Biochemist: The target is the small subunit of a bacterial assimilatory NAD(P)H nitrite reductase: MEALENAVSDLNVTPVWKRLCLMEEIPRLGSRVVKSSAGDLAVFRTADDEVFAVHDKCPHKGGPLSQGIVHGRSVTCPLHSWKIDLTTGQAQAPDVGCTKPFRVKVEDGLVWLALG

The starting binder is a nanobody, numbered sequentially like the target: DVQLVESGGGLVQAGGSLRLSCAASGFTFSDYTMYWGRQAPGKGREWVSGIYYDSGATAYASSVKGRFTISRDNAKNTLYLQMNNLKPEDTALYYCVKPEYDSDSPTFYIDAEDYWGQGTQVTVSS

Predicted structure:
Amino acid sequence: MEALENAVSDLNVTPVWKRLCLMEEIPRLGSRVVKSSAGDLAVFRTADDEVFAVHDKCPHKGGPLSQGIVHGRSVTCPLHSWKIDLTTGQAQAPDVGCTKPFRVKVEDGLVWLALG
Amino acid sequence: DVQLVESGGGLVQAGGSLRLSCAASGFTFSDYTMYWGRQAPGKGREWVSGIYYDSGATAYASSVKGRFTISRDNAKNTLYLQMNNLKPEDTALYYCVKPEYDSDSPTFYIDAEDYWGQGTQVTVSS
Repeated sequence: MEALENAVSDLNVTPVWKRLCLMEEIPRLGSRVVKSSAGDLAVFRTADDEVFAVHDKCPHKGGPLSQGIVHGRSVTCPLHSWKIDLTTGQAQAPDVGCTKPFRVKVEDGLVWLALG
Repeated sequence: DVQLVESGGGLVQAGGSLRLSCAASGFTFSDYTMYWGRQAPGKGREWVSGIYYDSGATAYASSVKGRFTISRDNAKNTLYLQMNNLKPEDTALYYCVKPEYDSDSPTFYIDAEDYWGQGTQVTVSS
């Protein structure tokens, strides 16, 4: 696409949205693990019905974030209690590291996930 | 064997109504969120509507919201789609769709294929 080639990073941002589930299938203050060609993702639902997706891997030693405790827009890793900001995938200070965030949206109660 | 058998399609004039049914067997229907999908001529498959296992939540594609109503009868293992105010762009083969995993599964597979029935044809004339 010619218009996207004028911005170097935009060549890889054409998402393919896939239907995942109804939002009600994700527990509030909890998550579902999504297995994909991009690896395992954790899809979280906050108390306010916001939905976020990150790789299901804590930047510290790879613990499964899906088993963590959700607070606000963050998840606390179950292994060493690192707090990960779900909006960015970044560990909160003083810890350092990130897990990849994925685009996710809710349309009329249906959750869509983009892997690309 | 999962079996999904759709019925109730047909030819209808714009503004008309149809009610589709899907008889389900080979799995515990009441454990699963269920969906309707469709495929119009020359287009890929698209989702239409979904309903939680206990009917406690529903979802609709924006193109059908307000006109279509999904429902289910878990005692009869049957999924329904009431389609009102039909438009020519609703012309499609309509499919009953079962996801791979039940509603309480902690793990989904985004790339796994859902189970799709044989479909029932809906044709809306102007």

Where does it sit?

Structural biologist: Mainly on target strands spanning K18 to L22 and R32 to K35, helical E24 and E25, and the region around L110. All structures and outcomes here are computed rather than measured, so real binding may differ.

Biochemist: Binder S105 makes a backbone hydrogen bond to target R32, and T107 rests against target V33 and K35. How's binding affected by S to D at position 105 plus T to I at position 107?

Structural biologist: Very negatively, the prediction says. No reliable pose emerges, so neither mutation can be singled out.

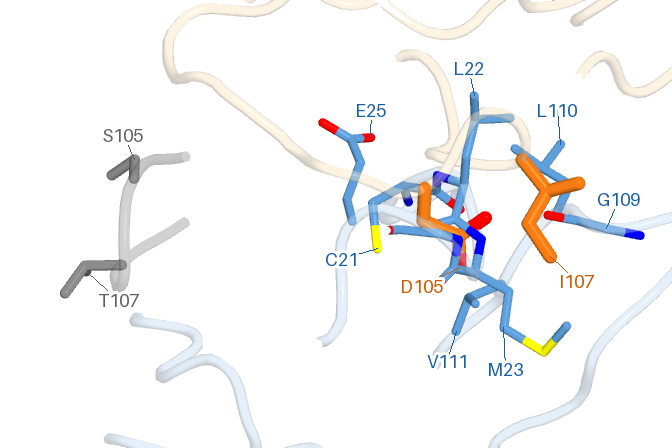
Mutations at positions 105 and 107, with old side chains gray, new ones orange, and target residues including L22 and E25 blue. Dashes in these pictures mark polar contacts in a single prediction; some don't hold up in repeat predictions, and the text doesn't count them.

Biochemist: Binder I110 nestles among target K18, L20, V34 and S36, while D111 forms a salt bridge with that lysine. Evaluate I to E at position 110 with D to Q at position 111: better, worse or equivalent?

Structural biologist: A far worse predicted binder, with no dependable placement. Putting charge against a greasy patch while removing a salt bridge is probably costly.

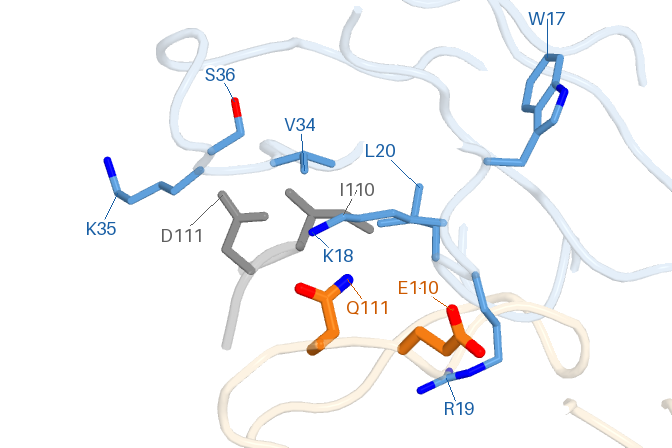
Mutations at positions 110 and 111, with target K18, L20 and V34.

Biochemist: Binder T33 touches target L22 and hydrogen-bonds to E25. Tighter or looser after T to F at position 33, plus T to I at position 107, beside target V33 and K35?

Structural biologist: Much looser, as modelled, and the pose is uncertain. Phenylalanine cannot keep that hydrogen bond, but either mutation could be responsible.

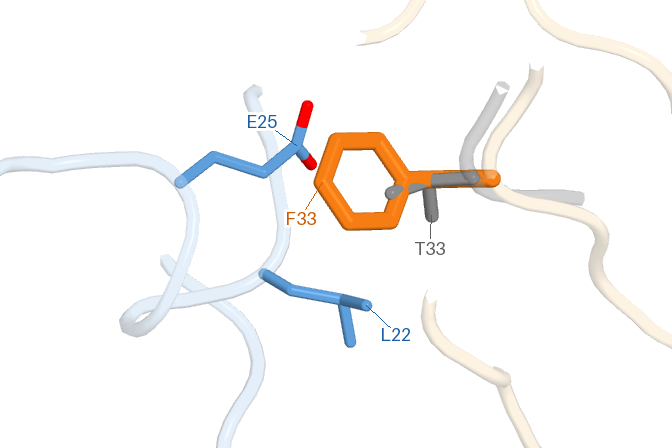
T to F at position 33, with target L22 and E25.

Biochemist: Binder F108 lies against target L20, C21, E25 and R32. Would F to W at position 108 mature affinity, together with D to S at position 111, target K18's partner?

Structural biologist: No, predicted affinity erodes sharply, leaving no trustworthy pose. Tryptophan may be too bulky, or the missing charge may suffice.

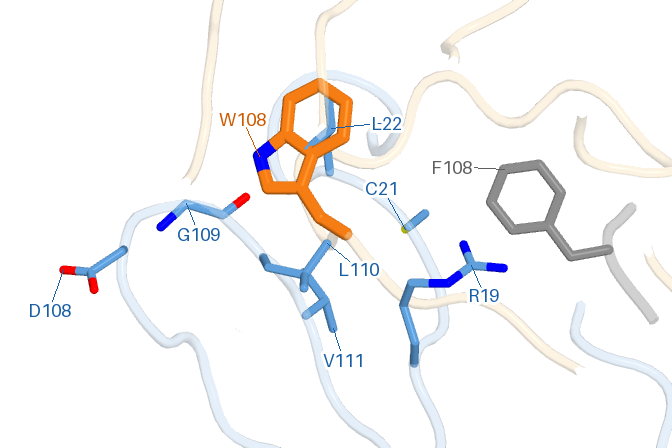
F to W at position 108, with target R19, C21 and L22.

Biochemist: Statement: I to N at position 110 alone, where isoleucine meets target L20 and V34, would impair recognition. True?

Structural biologist: True, and severely in the prediction, which cannot place this candidate reliably. Asparagine is similar in size but polar, suggesting this spot needs a hydrophobic side chain.

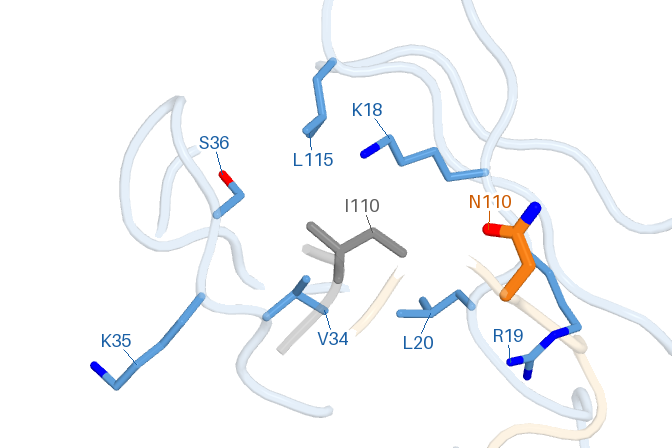
I to N at position 110, with target L20, V34 and L115.

Biochemist: Binder G50 only grazes target L22. By your best estimate, does G to T at position 50 strengthen, weaken or preserve binding?

Structural biologist: Weakens, by this estimate. Threonine does settle against target L22, so the contacts don't explain the loss; perhaps space is tight.

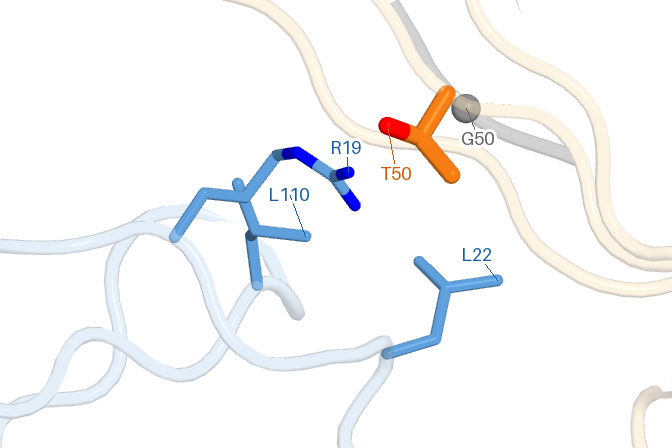
G to T at position 50, with target R19, L22 and L110.

Biochemist: Binder D111 pairs with target K18 and hydrogen-bonds to the backbone of S37. How's binding affected by D to S at position 111 alone?

Structural biologist: Very negatively, as computed, with no convincing pose. Short, neutral serine presumably cannot replace the carboxylate. This could also account for the tryptophan candidate's result.

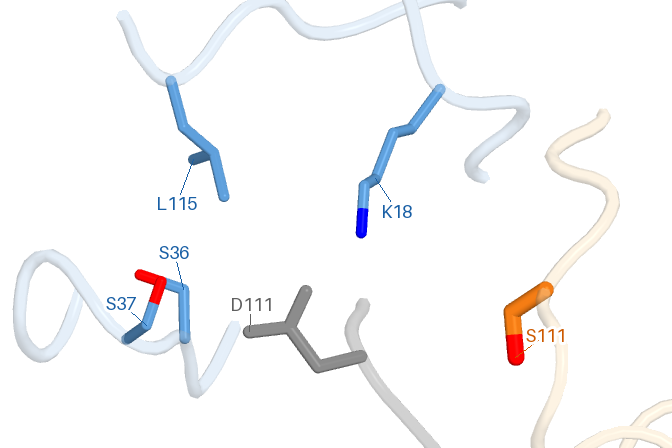
D to S at position 111, with target K18 and S37.

Biochemist: Evaluate T to N at position 33, where threonine contacts target L22 and E25: better, worse or equivalent?

Structural biologist: A worse predicted binder. Asparagine still touches target L22 and hydrogen-bonds to E25, but no longer packs against that glutamate. Threonine's branched shape may fit better.

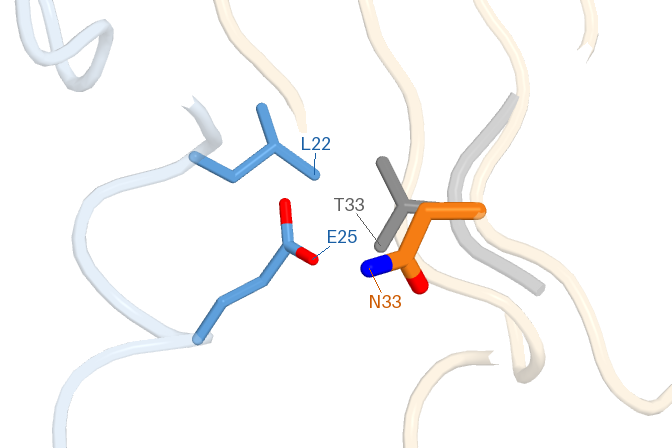
T to N at position 33, with target L22 and E25.

Biochemist: Binder A59 touches target G109, and T107 meets target V33 and K35. Tighter or looser after A to L at position 59 and T to W at position 107?

Structural biologist: Far looser is the expectation, with no credible pose. Both add bulk, so either might crowd the interface.

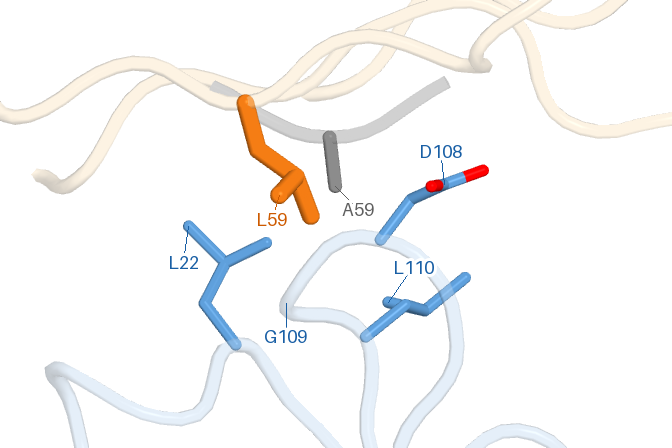
A to L at position 59, with target D108, G109 and L110.

Biochemist: Binder Y52 leans on target L22, E24 and E25. Would Y to F at position 52 count as affinity-maturing?

Structural biologist: No, predicted affinity stays about flat. Phenylalanine keeps target L22 and E25 but loses E24, so the hydroxyl seems dispensable. The starting design remains the incumbent.

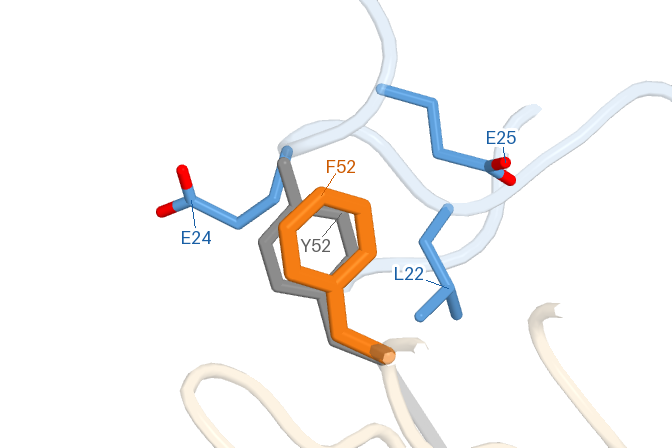
Y to F at position 52, with target L22, E24 and E25.

Biochemist: Binder D104 brushes target R32, while F108 contacts target L20, C21, E25 and R32. Statement: D to N at position 104 with F to Y at position 108 would impair recognition. True?

Structural biologist: Not true; predicted recognition improves, making this the incumbent. Tyrosine keeps the backbone pairing with target V33 and K35 and adds a hydrogen bond to E25, while N104 still hardly reaches target R32. The new bond plausibly helps, though neither mutation is tested alone.

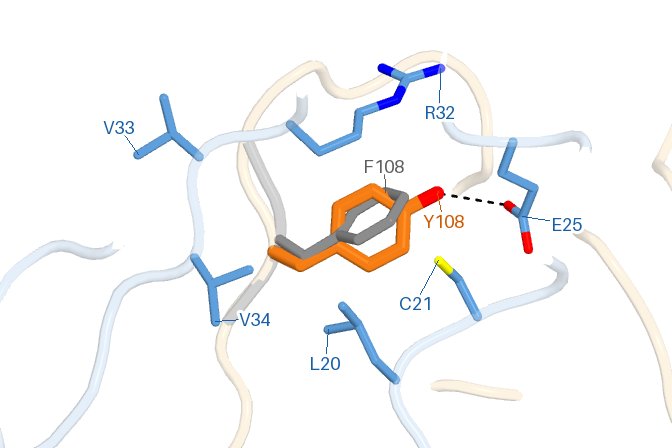
F to Y at position 108, with target L20, E25 and R32.

Biochemist: What's your estimate for G to N at position 50, which skims target L22, plus D to S at position 111, which pairs with target K18?

Structural biologist: Predicted binding weakens greatly against the new incumbent, and placement is unreliable. Losing the aspartate is probably enough, as before.

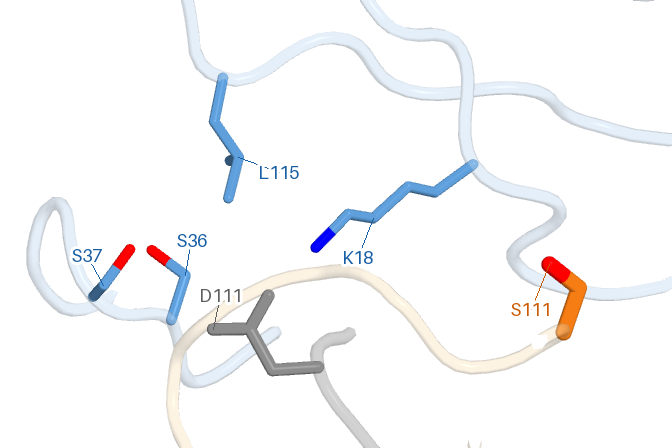
D to S at position 111, with target K18, S36 and S37.

Biochemist: Binder S55, in CDR2, has no consistent target contact. How's binding affected by S to T at position 55?

Structural biologist: Positively, in the prediction, so it carries forward. Threonine makes no lasting contact either. Elsewhere, contacts shift: binder Y35 gains target L22, for example, while binder S103 and S105 lose hydrogen bonds. Any benefit seems indirect.

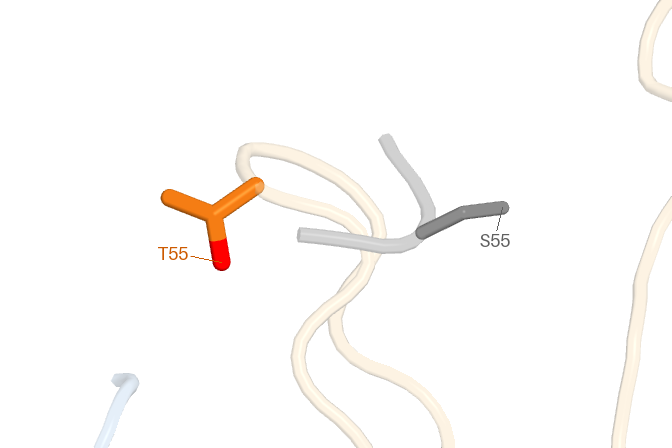
S to T at position 55, with no target residue close enough to draw.

Biochemist: Binder A57 touches target E24, and I110 now reaches target L113 and L115 besides L20 and V34. Evaluate A to R at position 57 with I to K at position 110.

Structural biologist: A far worse binder, as modelled. Arginine touches target E24 without a salt bridge. Lysine keeps the backbone bond to target K35 but loses K18, L20, V34 and L113. That fits a hydrophobic requirement at position 110, although arginine may contribute.

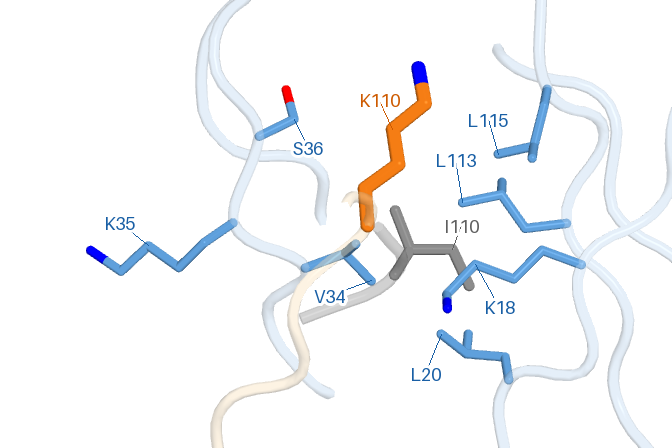
I to K at position 110, with target L20, V34 and L113.

Biochemist: Binder Y52 rests on target E24 and E25, and Y109 on target K35. Tighter or looser after Y to R at position 52 and Y to F at position 109?

Structural biologist: Looser, by prediction. Phenylalanine retains target K35. Arginine hydrogen-bonds to target E24's backbone but approaches the positive R32. Repulsion might matter, as might packing lost by binder P106, Y108 and I110.

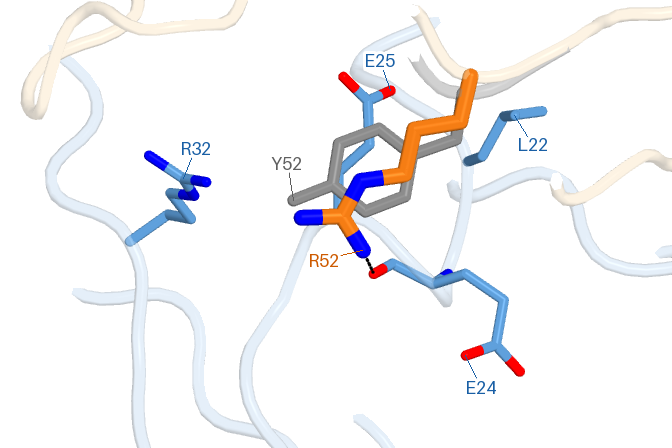
Y to R at position 52, with target E24, E25 and R32.

Biochemist: Binder S105 now lacks a stable contact, and P106 lies against target R32. Would S to T at position 105 with P to R at position 106 mature affinity?

Structural biologist: Yes, predicted affinity improves, and both are kept. T105 has no regular partner, while R106 lies against target R32 despite their like charges. The contacts don't explain the gain.

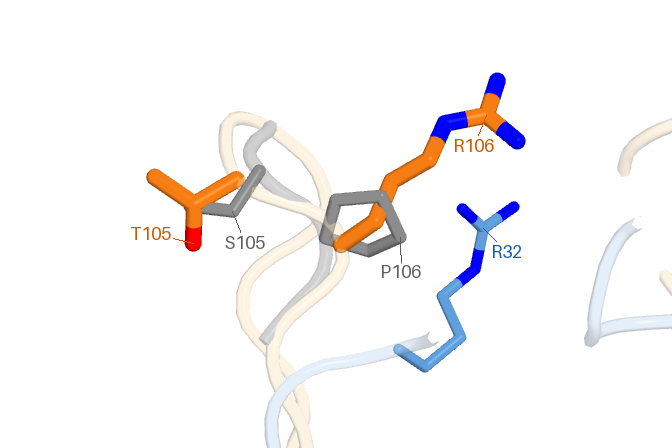
S to T at position 105 and P to R at position 106, with target R32.

Biochemist: Which design is best overall?

Structural biologist: This incumbent, predicted to bind far better than the start, carries T55, N104, T105, R106 and Y108: DVQLVESGGGLVQAGGSLRLSCAASGFTFSDYTMYWGRQAPGKGREWVSGIYYDTGATAYASSVKGRFTISRDNAKNTLYLQMNNLKPEDTALYYCVKPEYDSNTRTYYIDAEDYWGQGTQVTVSS

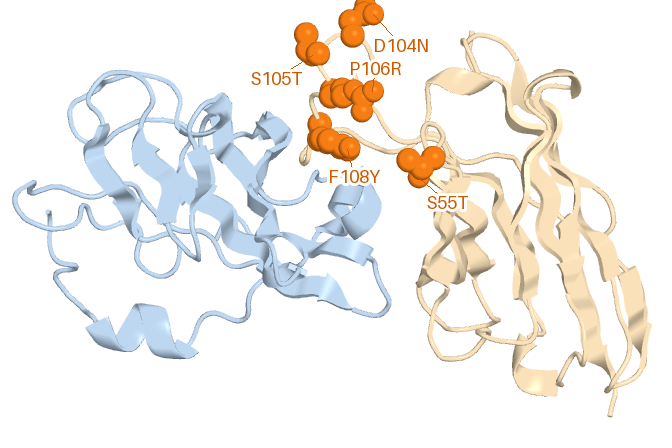
The final complex, with the target pale blue, the binder pale orange and mutated side chains as orange spheres.

Biochemist: What does this target want from a binder?

Structural biologist: The predictions favor a CDR3 whose backbone pairs with target V33 and K35. It carries an aromatic at position 108, possibly best as tyrosine reaching target E25, hydrophobic isoleucine at 110, and aspartate at 111 facing target K18. Threonine at binder position 33, glycine at 50 and an aromatic at 52 support it.

They disfavor polar or charged residues at binder position 110 and losing the charge at 111. Larger residues at 107 also look risky, though they appear only alongside other mutations.